# Reading a minibinder interface on isoaspartyl peptidase/L-asparaginase

A histidine sits on a helix of bacterial isoaspartyl peptidase/L-asparaginase, in a site that mixes nonpolar side chains with several acids. This enzyme is the target for a 94-residue minibinder. Every structure here is a computed model, and every binding outcome is a prediction rather than a measurement.

Target sequence: MGRFELYTEQLSAPAVVIHGGAGNYLETTTEADRLARGRVLLDTAHGGMANLGVEGPRAAVLASVMIMESDVRFNAGLGSKLQRDGMVRVSAALMSGRDLRLSAVYNVGGCLHPSELANILHTRGDRNLDGEGAAQLMHEMGIDTVDLRTPQTIERWRSLIEKGEEADMEGAIGDSGLGGLERARAAGLDVPENMKDLPPEGERYGTVGAVAVGEDGELWACTSTGGRGHEHPGRVSDTPTPAGTYACSRVAISATGFGEQIMELNVTGRIATRILDGKSLHEALDQTFQEVVAHQGALGVIAVTDDGWAGYAYSTDACGVAWVDGAGSTHIDPHGRSEAD

Starting binder: MKTRMAIFLGDLPGFAGKGFKNKDELLEDMRKLLPKEEAEKLKKFADFVEKNTKDDDTIKIPDHKGKSFLVPRKELVKVLKEAIKKAEEREKKE

Backbone model:
């Protein structure tokens, strides 16, 4: 039977809660790497809170996500994972709980800030664009494309292509991200283990997301991703869909992990509906994640409610999470903080 | 140990869509005279930075073009206060 972690805490609104992605990375990272990730996430949450104080919870989630999109260590914006054809295509969504309004872009190439495109779209009638439409929007707005690849992500991609060709002689191609690494190991391929000589890989983090609540209970959610990596160029992640990014009058939620499962389980919808029907955040997360593990799901979520409850749950071995509230209270997930502190 | 705060300036006037060559160009852009209605936003921002950082900290500020700049906390606060003062002086003239 699968296991999951669950934590909830009452915060003093306003609050910003972020994630840097769920994954099975405890055996492939050092404690030093995980502590560094926790510090980066907390610094980002402080940046989100600074923006909240200036422009409210919408600005908080956008700033938090855009900070991470600009950081090569995250699988969002700059430094995103490459699809099988060697290109980066990114997706993001932005949702207002007050307006119940979602905007998103799907698989757009060369966009440093897909969250910014989602923000531009948020006041339009046509609020959800595919990659071709999003590229046209970038042109109309004068937004230049950026090469989102790094030497490190190119080298990782090259390694996966080489190992995928070996596996293709025995079976499937097209699995990536969490599944791609597991498949490579199952096929007996040599996965690099020298963490000292591969700091970009040891420093690489996952999909990013943020949820925020304002002083008056206003909720926003934003999620951004470079995808699973080594995937078919047309593959759609959960991130730009309501299953990956959701906000209503009572809760804002951002998901991370195996996107197909997130969509198939309708994870955000289950949580939100349970809270709307009267369950606490803790109860909603607990019930939903019992269902996740019953389906052998590999995913995580962060959430914040209109009355200041924050929380996370994940069925992977780790998920990078941090938060800050208006009283200065902070939190970092257990694997991203020191026991002595 | 120095604390780093990552800050994206979002919708502040003059920053949307911009890239900068270096830290000094970024800071000079912050010194530009702002409309009076934006001075309150800068004050809130400066107050948050002062409450949540120490004098020897650095602040990470990404631009819209894929670069990030490490700005000493003291220098950032000084520049923000200069910008606020200019905006307040313009308001008095009006």
């Amino acid at each position: 039977m699968g296991r999951f972690e669950l934590y909830t805490e009452q915060l003093s609104a306003p609050a910003v809660v972020i994630h840097g992605g769920a994954g099975n990375y405890l055996e492939t990272t050092t404690e030093a790497d995980r502590l560094a990730r926790g510090r980066v996430l907390l610094d980002t949450a402080h940046g989100g809170m600074a923006n909240l104080g200036v422009e409210g919870p919408r600005a908080a989630v956008l700033a938090s996500v855009m900070i991470m999109e600009s950081d090569v260590r995250f699988n969002a914006g700059l430094g995103s994972k490459l699809q099988r054809d060697g290109m980066v295509r990114v997706s993001a969504a932005l949702m207002s709980g007050r307006d119940l309004r979602l905007s998103a872009v799907y698989n757009v190439g060369g966009c440093l800030h897909p969250s910014e495109l989602a923000n531009i779209l948020h006041t339009r009638g046509d609020r959800n664009l595919d990659g071709e439409g999003a590229a046209q929007l970038m042109h109309e707005m004068g937004i230049d494309t950026v090469d989102l690849r790094t030497p490190q992500t190119i080298e990782r991609w090259r390694s996966l292509i080489e190992k995928g060709e070996e596996a293709d002689m025995e079976g499937a191609i097209g699995d990536s991200g969490l599944g791609g690494l597991e498949r490579a190991r199952a096929a007996g391929l040599d996965v690099p283990e020298n963490m000292k000589d591969l700091p970009p890989e040891g420093e690489r983090y996952g999909t990013v997301g943020a949820v925020a609540v304002g002083e008056d209970g206003e909720l926003w959610a934003c999620t951004s991703t470079g995808g699973r990596g080594h995937e078919h160029p047309g593959r759609v992640s959960d991130t730009p869909t309501p299953a990956g990014t959701y906000a209503c009058s009572r809760v804002a939620i951002s998901a991370t992990g195996f996107g197909e499962q997130i969509m198939e389980l309708n994870v955000t919808g289950r949580i939100a509906t349970r809270i709307l029907d009267g369950k606490s955040l803790h109860e909603a997360l607990d019930q939903t994640f019992q269902e996740v593990v019953a389906h052998q799901g590999a995913l995580g979520v962060i959430a914040v409610t209109d009355d200041g409850w924050a929380g996370y749950a994940y069925s992977t071995d780790a998920c990078g999470v941090a938060w800050v509230d208006g009283a200065g209270s902070t939190h970092i997930d257990p694997h991203g903080r020191s026991e002595a502190d | 140990m120095k604390t780093r705060m990552a800050i994206f300036l979002g919708d502040l006037p003059g920053f949307a869509g911009k890239g900068f060559k270096n830290k000094d160009e970024l800071l000079e852009d912050m010194r530009k005279l702002l409309p009076k209605e934006e001075a309150e936003k800068l004050k809130k921002f400066a107050d948050f930075v002062e409450k949540n950082t120490k004098d020897d900290d650095t602040i990470k500020i990404p631009d819209h073009k894929g670069k990030s700049f490490l700005v000493p906390r003291k220098e950032l606060v000084k520049v923000l206060k200069e910008a606020i003062k200019k905006a307040e002086e313009r308001e008095k003239k009006e």

Each trial mutates the reference, meaning the best binder so far, and its mutations carry forward only if the variant ranks higher.

## Trial 1: M5F

Problem: M5, on the binder's first strand, rests against target H46. Is the predicted effect of M5F on affinity enhancing, neutral or detrimental?

Solution: Detrimental. The variant cannot be placed reliably on the target, so its contacts are unknown. A rigid ring may fit poorly where flexible methionine can adapt.

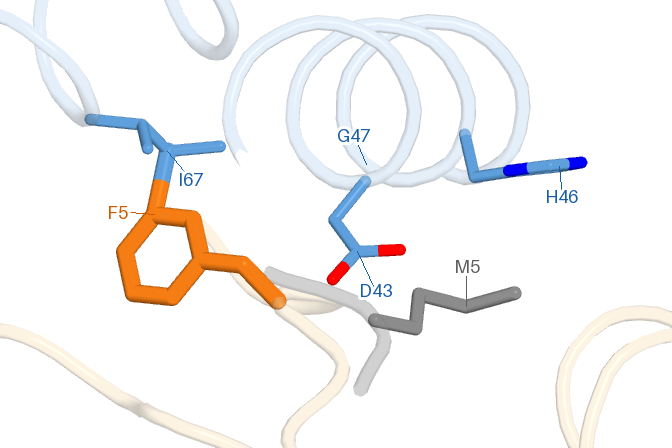
M5F is shown near target D43, H46, G47 and I67, with the old side chain gray, the new one orange and target residues blue. Throughout, dashed lines are the polar contacts of just the one model drawn; only those that persist from model to model count as bonds in the text.

## Trial 2: R4P

Problem: Binder loop residue R4 only grazes target D43. Can you tell whether R4P damages the modelled interface?

Solution: Yes, binding is expected to suffer. No dependable pose emerges. Proline restricts the backbone and removes a positive charge, and either might matter just ahead of the first strand.

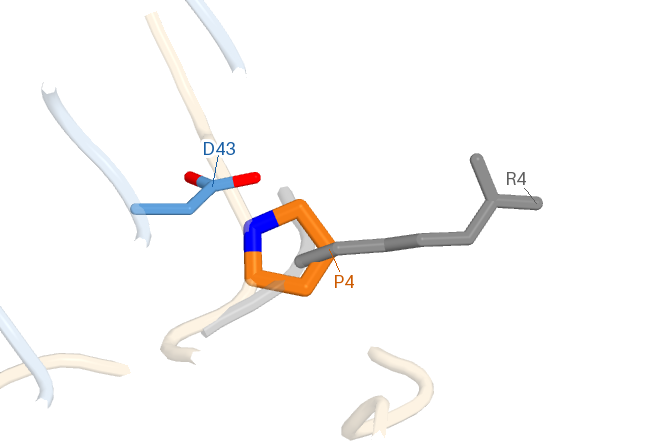
R4P is overlaid on the reference pose beside target D43.

## Trial 3: R4H

Problem: R4H puts histidine at the same light contact with target D43. True or false: this variant is predicted to outperform the reference.

Solution: False, it is predicted to underperform, and its placement is again uncertain. Since histidine also loses, arginine's length or charge may be what counts, though so faint a contact explains little.

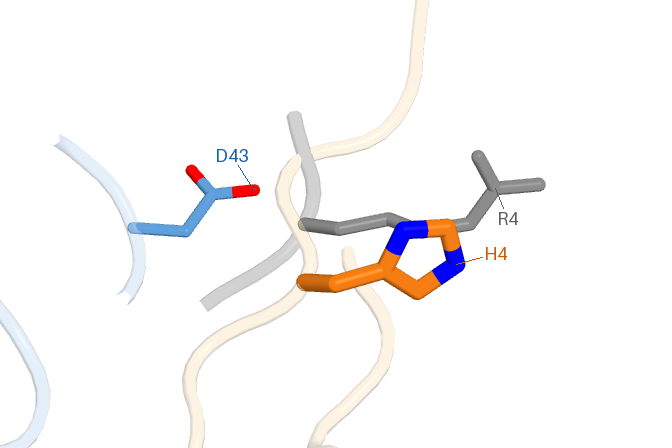
R4H is shown beside target D43.

## Trial 4: I7Y and K41L

Problem: Binder strand residue I7 brushes target N51 and I67. K41, on the binder's second helix, lies against target V54 and forms a salt bridge with E55. Hypothetically, would I7Y with K41L make binding worse or better?

Solution: Worse, by prediction, with no trustworthy pose to inspect. Tyrosine's bulk or the loss of the salt bridge could be responsible, but the trial cannot separate them.

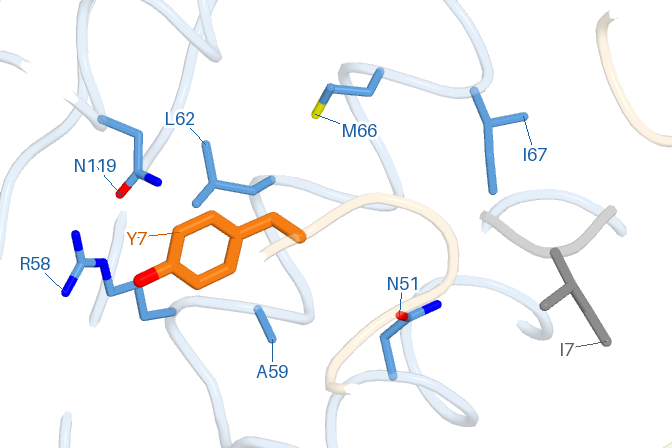
I7Y is overlaid on the reference pose among target residues including N51, L62, M66 and I67.

## Trial 5: F48Y

Problem: F48, on the binder's second helix, contacts target M49 and A50. Summarise the binding consequence of F48Y.

Solution: Greatly enhanced predicted binding, and this variant becomes the reference. Y48 keeps both contacts, and it also leans on target H46 and hydrogen-bonds to it. Elsewhere, binder H64 meets target H113, and binder R4 approaches the like-charged target R39. The hydroxyl probably supplies a polar partner for H46 while the ring preserves the nonpolar fit.

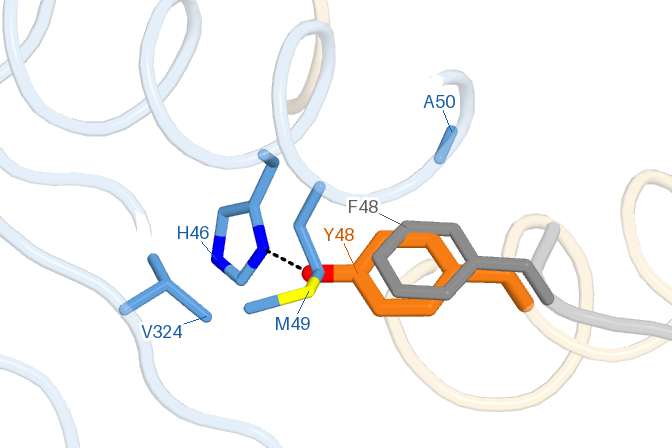
F48Y is shown with target H46, M49, A50 and V324.

## Trial 6: Y48W

Problem: Binder Y48 now engages target H46, M49 and A50. Classify the predicted effect of Y48W on affinity: enhancing, neutral or detrimental?

Solution: Strongly detrimental. W48 retains only A50, and the backbone hydrogen bond between binder A6 and target D43 disappears. Tryptophan can donate a hydrogen bond too, but its larger ring probably has the wrong geometry to offer one to H46.

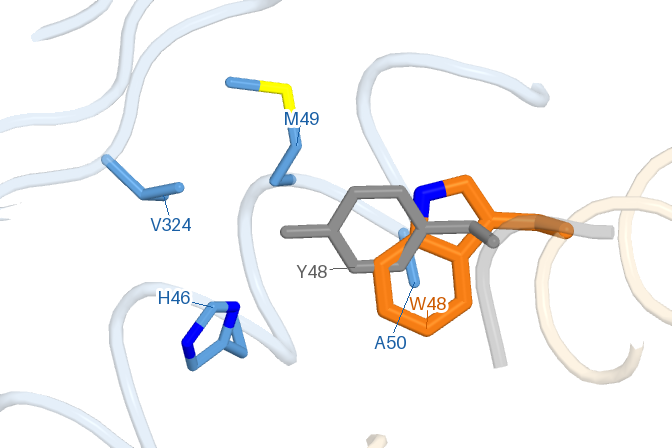
Y48W is shown with target H46, M49, A50 and V324.

## Trial 7: H64G

Problem: Binder loop residue H64 sits against target H113. Would you say H64G damages the interface?

Solution: Yes, predicted binding suffers. G64 only skims target L112 and H113. The binder shifts, and although its F8 gains a backbone hydrogen bond to target N51, its A6 loses target D43 and I67. Glycine may loosen the loop as well as remove a useful side chain.

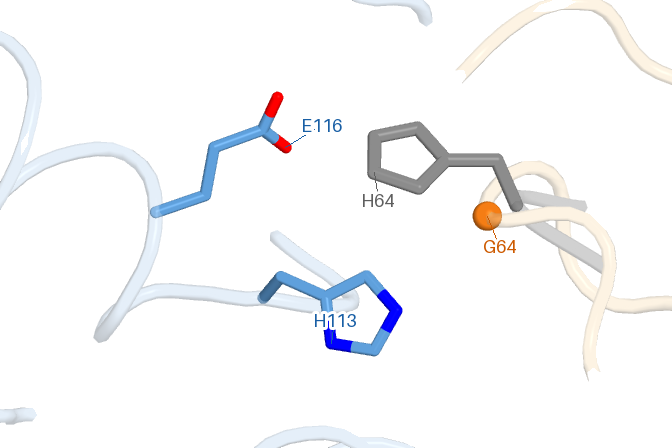
H64G is shown near target H113 and E116.

## Trial 8: P13E

Problem: Binder loop residue P13 has no steady partner on the target. True or false: P13E would bind better than the reference.

Solution: False, it is predicted to fall far short. E13 finds no steady partner either, yet the pose moves. Binder R4 gains a salt bridge with target D43, while binder A6 loses its backbone bond there and binder M5 trades target H46 for I67. Local contacts do not explain this; proline may help hold the loop in shape.

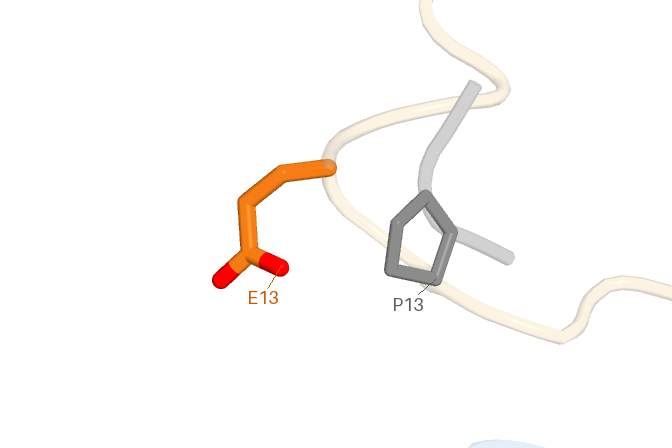
P13E is shown with the reference binder overlaid on the new pose and no target residue close enough to draw.

## Trial 9: G66F

Problem: G66, on the binder's third strand, makes glancing contact with target L78 and L112. Would G66F make this binder worse or better?

Solution: Much worse, as computed. F66 reaches target L112, H113 and I143, but the binder moves, its A6 loses the bond to target D43, and its E38 nears the like-charged target E55. The ring plausibly makes room for itself at the expense of the wider fit.

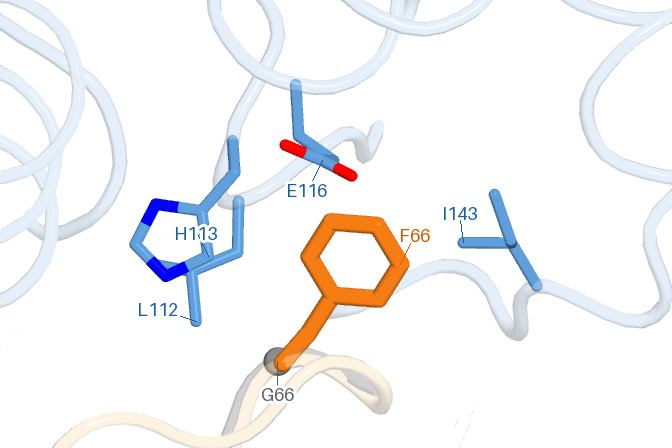
G66F is shown near target L112, H113, E116 and I143, with the reference binder overlaid on the new pose.

## Trial 10: M5Q and K60W

Problem: Binder M5 touches target H46. K60, on the binder's second strand, forms a salt bridge with target D71, close to R73. Summarise what M5Q with K60W does to binding.

Solution: Sharply reduced predicted binding. Q5 hydrogen-bonds to the backbone of target D43, and W60 lies against target S70. The pose shifts, parting binder A6 from its bond to D43 and binder H64 from target H113. The new contacts seem a poor exchange for the old, though neither mutation can be blamed alone.

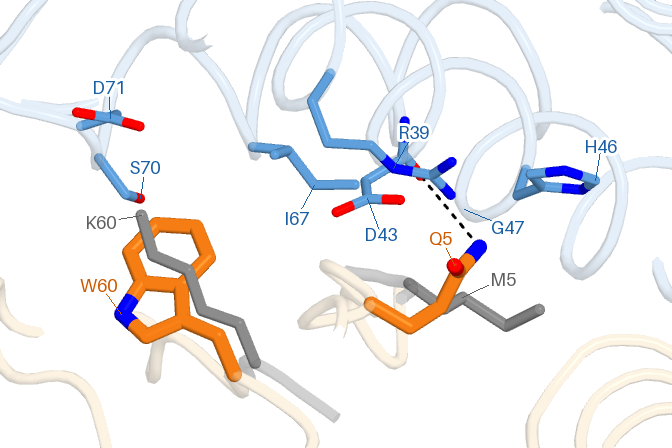
M5Q and K60W are shown with target residues including D43, H46, S70 and D71.

## Trial 11: R4N and Y48F

Problem: Binder R4 lies near target R39, while binder Y48 bonds to target H46 and contacts M49 and A50. Is R4N with Y48F enhancing, neutral or detrimental?

Solution: Strongly detrimental to predicted affinity, with no reliable placement. Removing the hydroxyl presumably undoes the gain of trial 5. R4N may add to the harm, since the starting binder has F48 and still finds a pose.

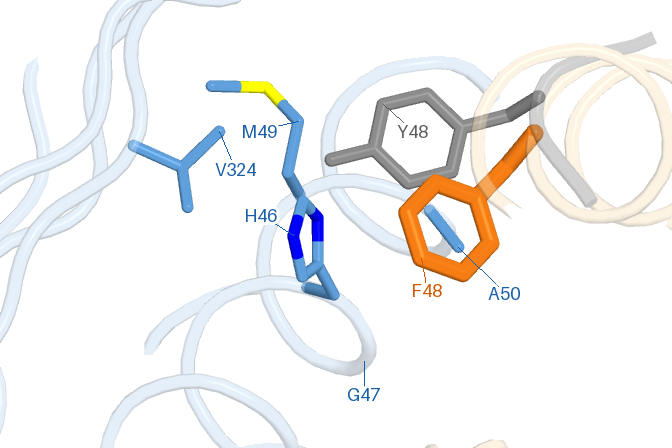
Y48F is overlaid on the reference pose near target H46, G47, M49, A50 and V324.

## Trial 12: R4V and N52L

Problem: Binder R4 neighbours target R39, and N52, on the binder's second helix, rests on target H46. Hypothetically, would R4V with N52L leave binding worse or better?

Solution: Far worse, by prediction. V4 has no lasting contact, and L52 only brushes target H46 and A50. In the shifted pose, H46 loses its contact with binder M5 and its hydrogen bond with binder Y48, and binder A6 loses its bond to target D43. Disturbing the group around H46 is a plausible cause, but either mutation could set it off.

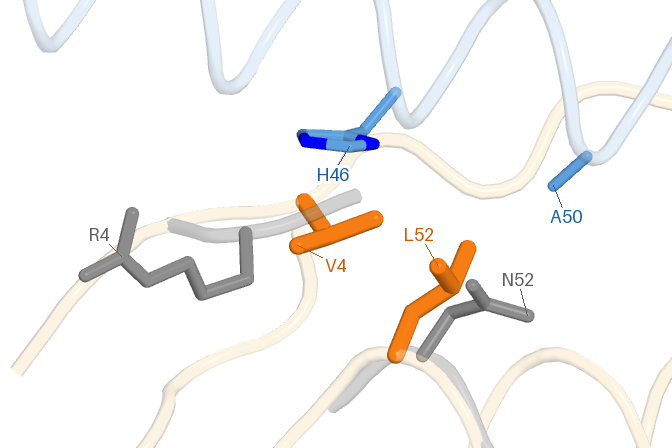
R4V and N52L are shown with target H46 and A50, with the reference binder overlaid on the new pose.

## Trial 13: D11L and P62V

Problem: In the reference, binder loop residue D11 forms a salt bridge with target R58, and binder strand residue P62 contacts target S70. Can you tell whether D11L with P62V damages the interface?

Solution: No, binding is expected to benefit, and this variant becomes the reference. L11 nestles against target L62 and A63, while binder V62 only grazes S70. Binder P13 takes over from F45 against target V54, and binder H64 shifts its packing from target H113 to E116. Covering nonpolar surface with leucine may outweigh the lost salt bridge, although neither mutation is tested alone.

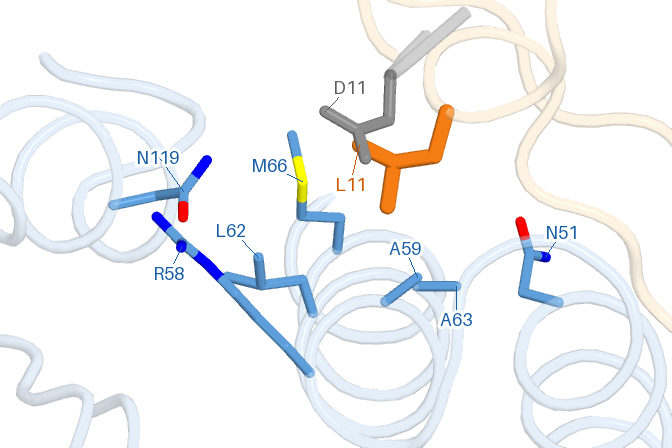
D11L is shown among target residues including R58, L62, A63 and M66.

## Trial 14: I7V and K65E

Problem: Binder I7 lightly touches target G47 and I67, and binder loop residue K65 skims target L112. True or false: I7V with K65E would outperform the reference.

Solution: False, the two roughly tie in predicted binding, so the reference stays. V7 still brushes I67, E65 still skims L112, and binder A6 gains packing against target D43. Both mutated side chains seem peripheral enough to tolerate these changes.

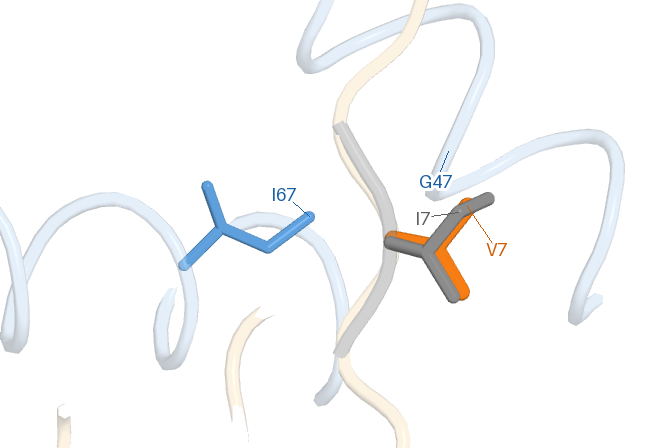
I7V is shown beside target G47 and I67.

## What this target wants from a binder

The best design overall carries F48Y, D11L and P62V, and its predicted binding ranks far above that of the start.

Final binder: MKTRMAIFLGLLPGFAGKGFKNKDELLEDMRKLLPKEEAEKLKKFADYVEKNTKDDDTIKIVDHKGKSFLVPRKELVKVLKEAIKKAEEREKKE

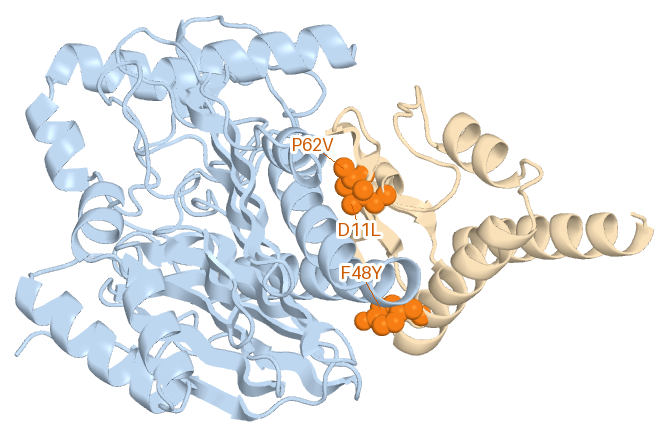
The whole final complex is shown with the target pale blue, the binder pale orange and side chains that differ from the start as orange spheres.

The predictions most clearly favor tyrosine at binder position 48, where it hydrogen-bonds to target H46 and covers M49 and A50. Phenylalanine and tryptophan both fare much worse. Binder M5 and N52 complete the group around that histidine.

The favored design meets nonpolar surface with nonpolar side chains: binder F8 lies on target A63, M66 and I67, binder L11 on target L62 and A63, and binder F45 on target A50. Polar partners serve the target's acids, with binder K41 and K60 pairing with E55 and D71, and binder H64 hydrogen-bonding to E116. Binder A6 makes a backbone bond to target D43 that many losing variants give up.

The predictions argue against replacing binder R4, placing phenylalanine at position 5 or 66, reducing H64 to glycine, or exchanging P13 for glutamate. They favor new contacts that leave the binder seated as it is, with its hold on target H46 and D43 intact.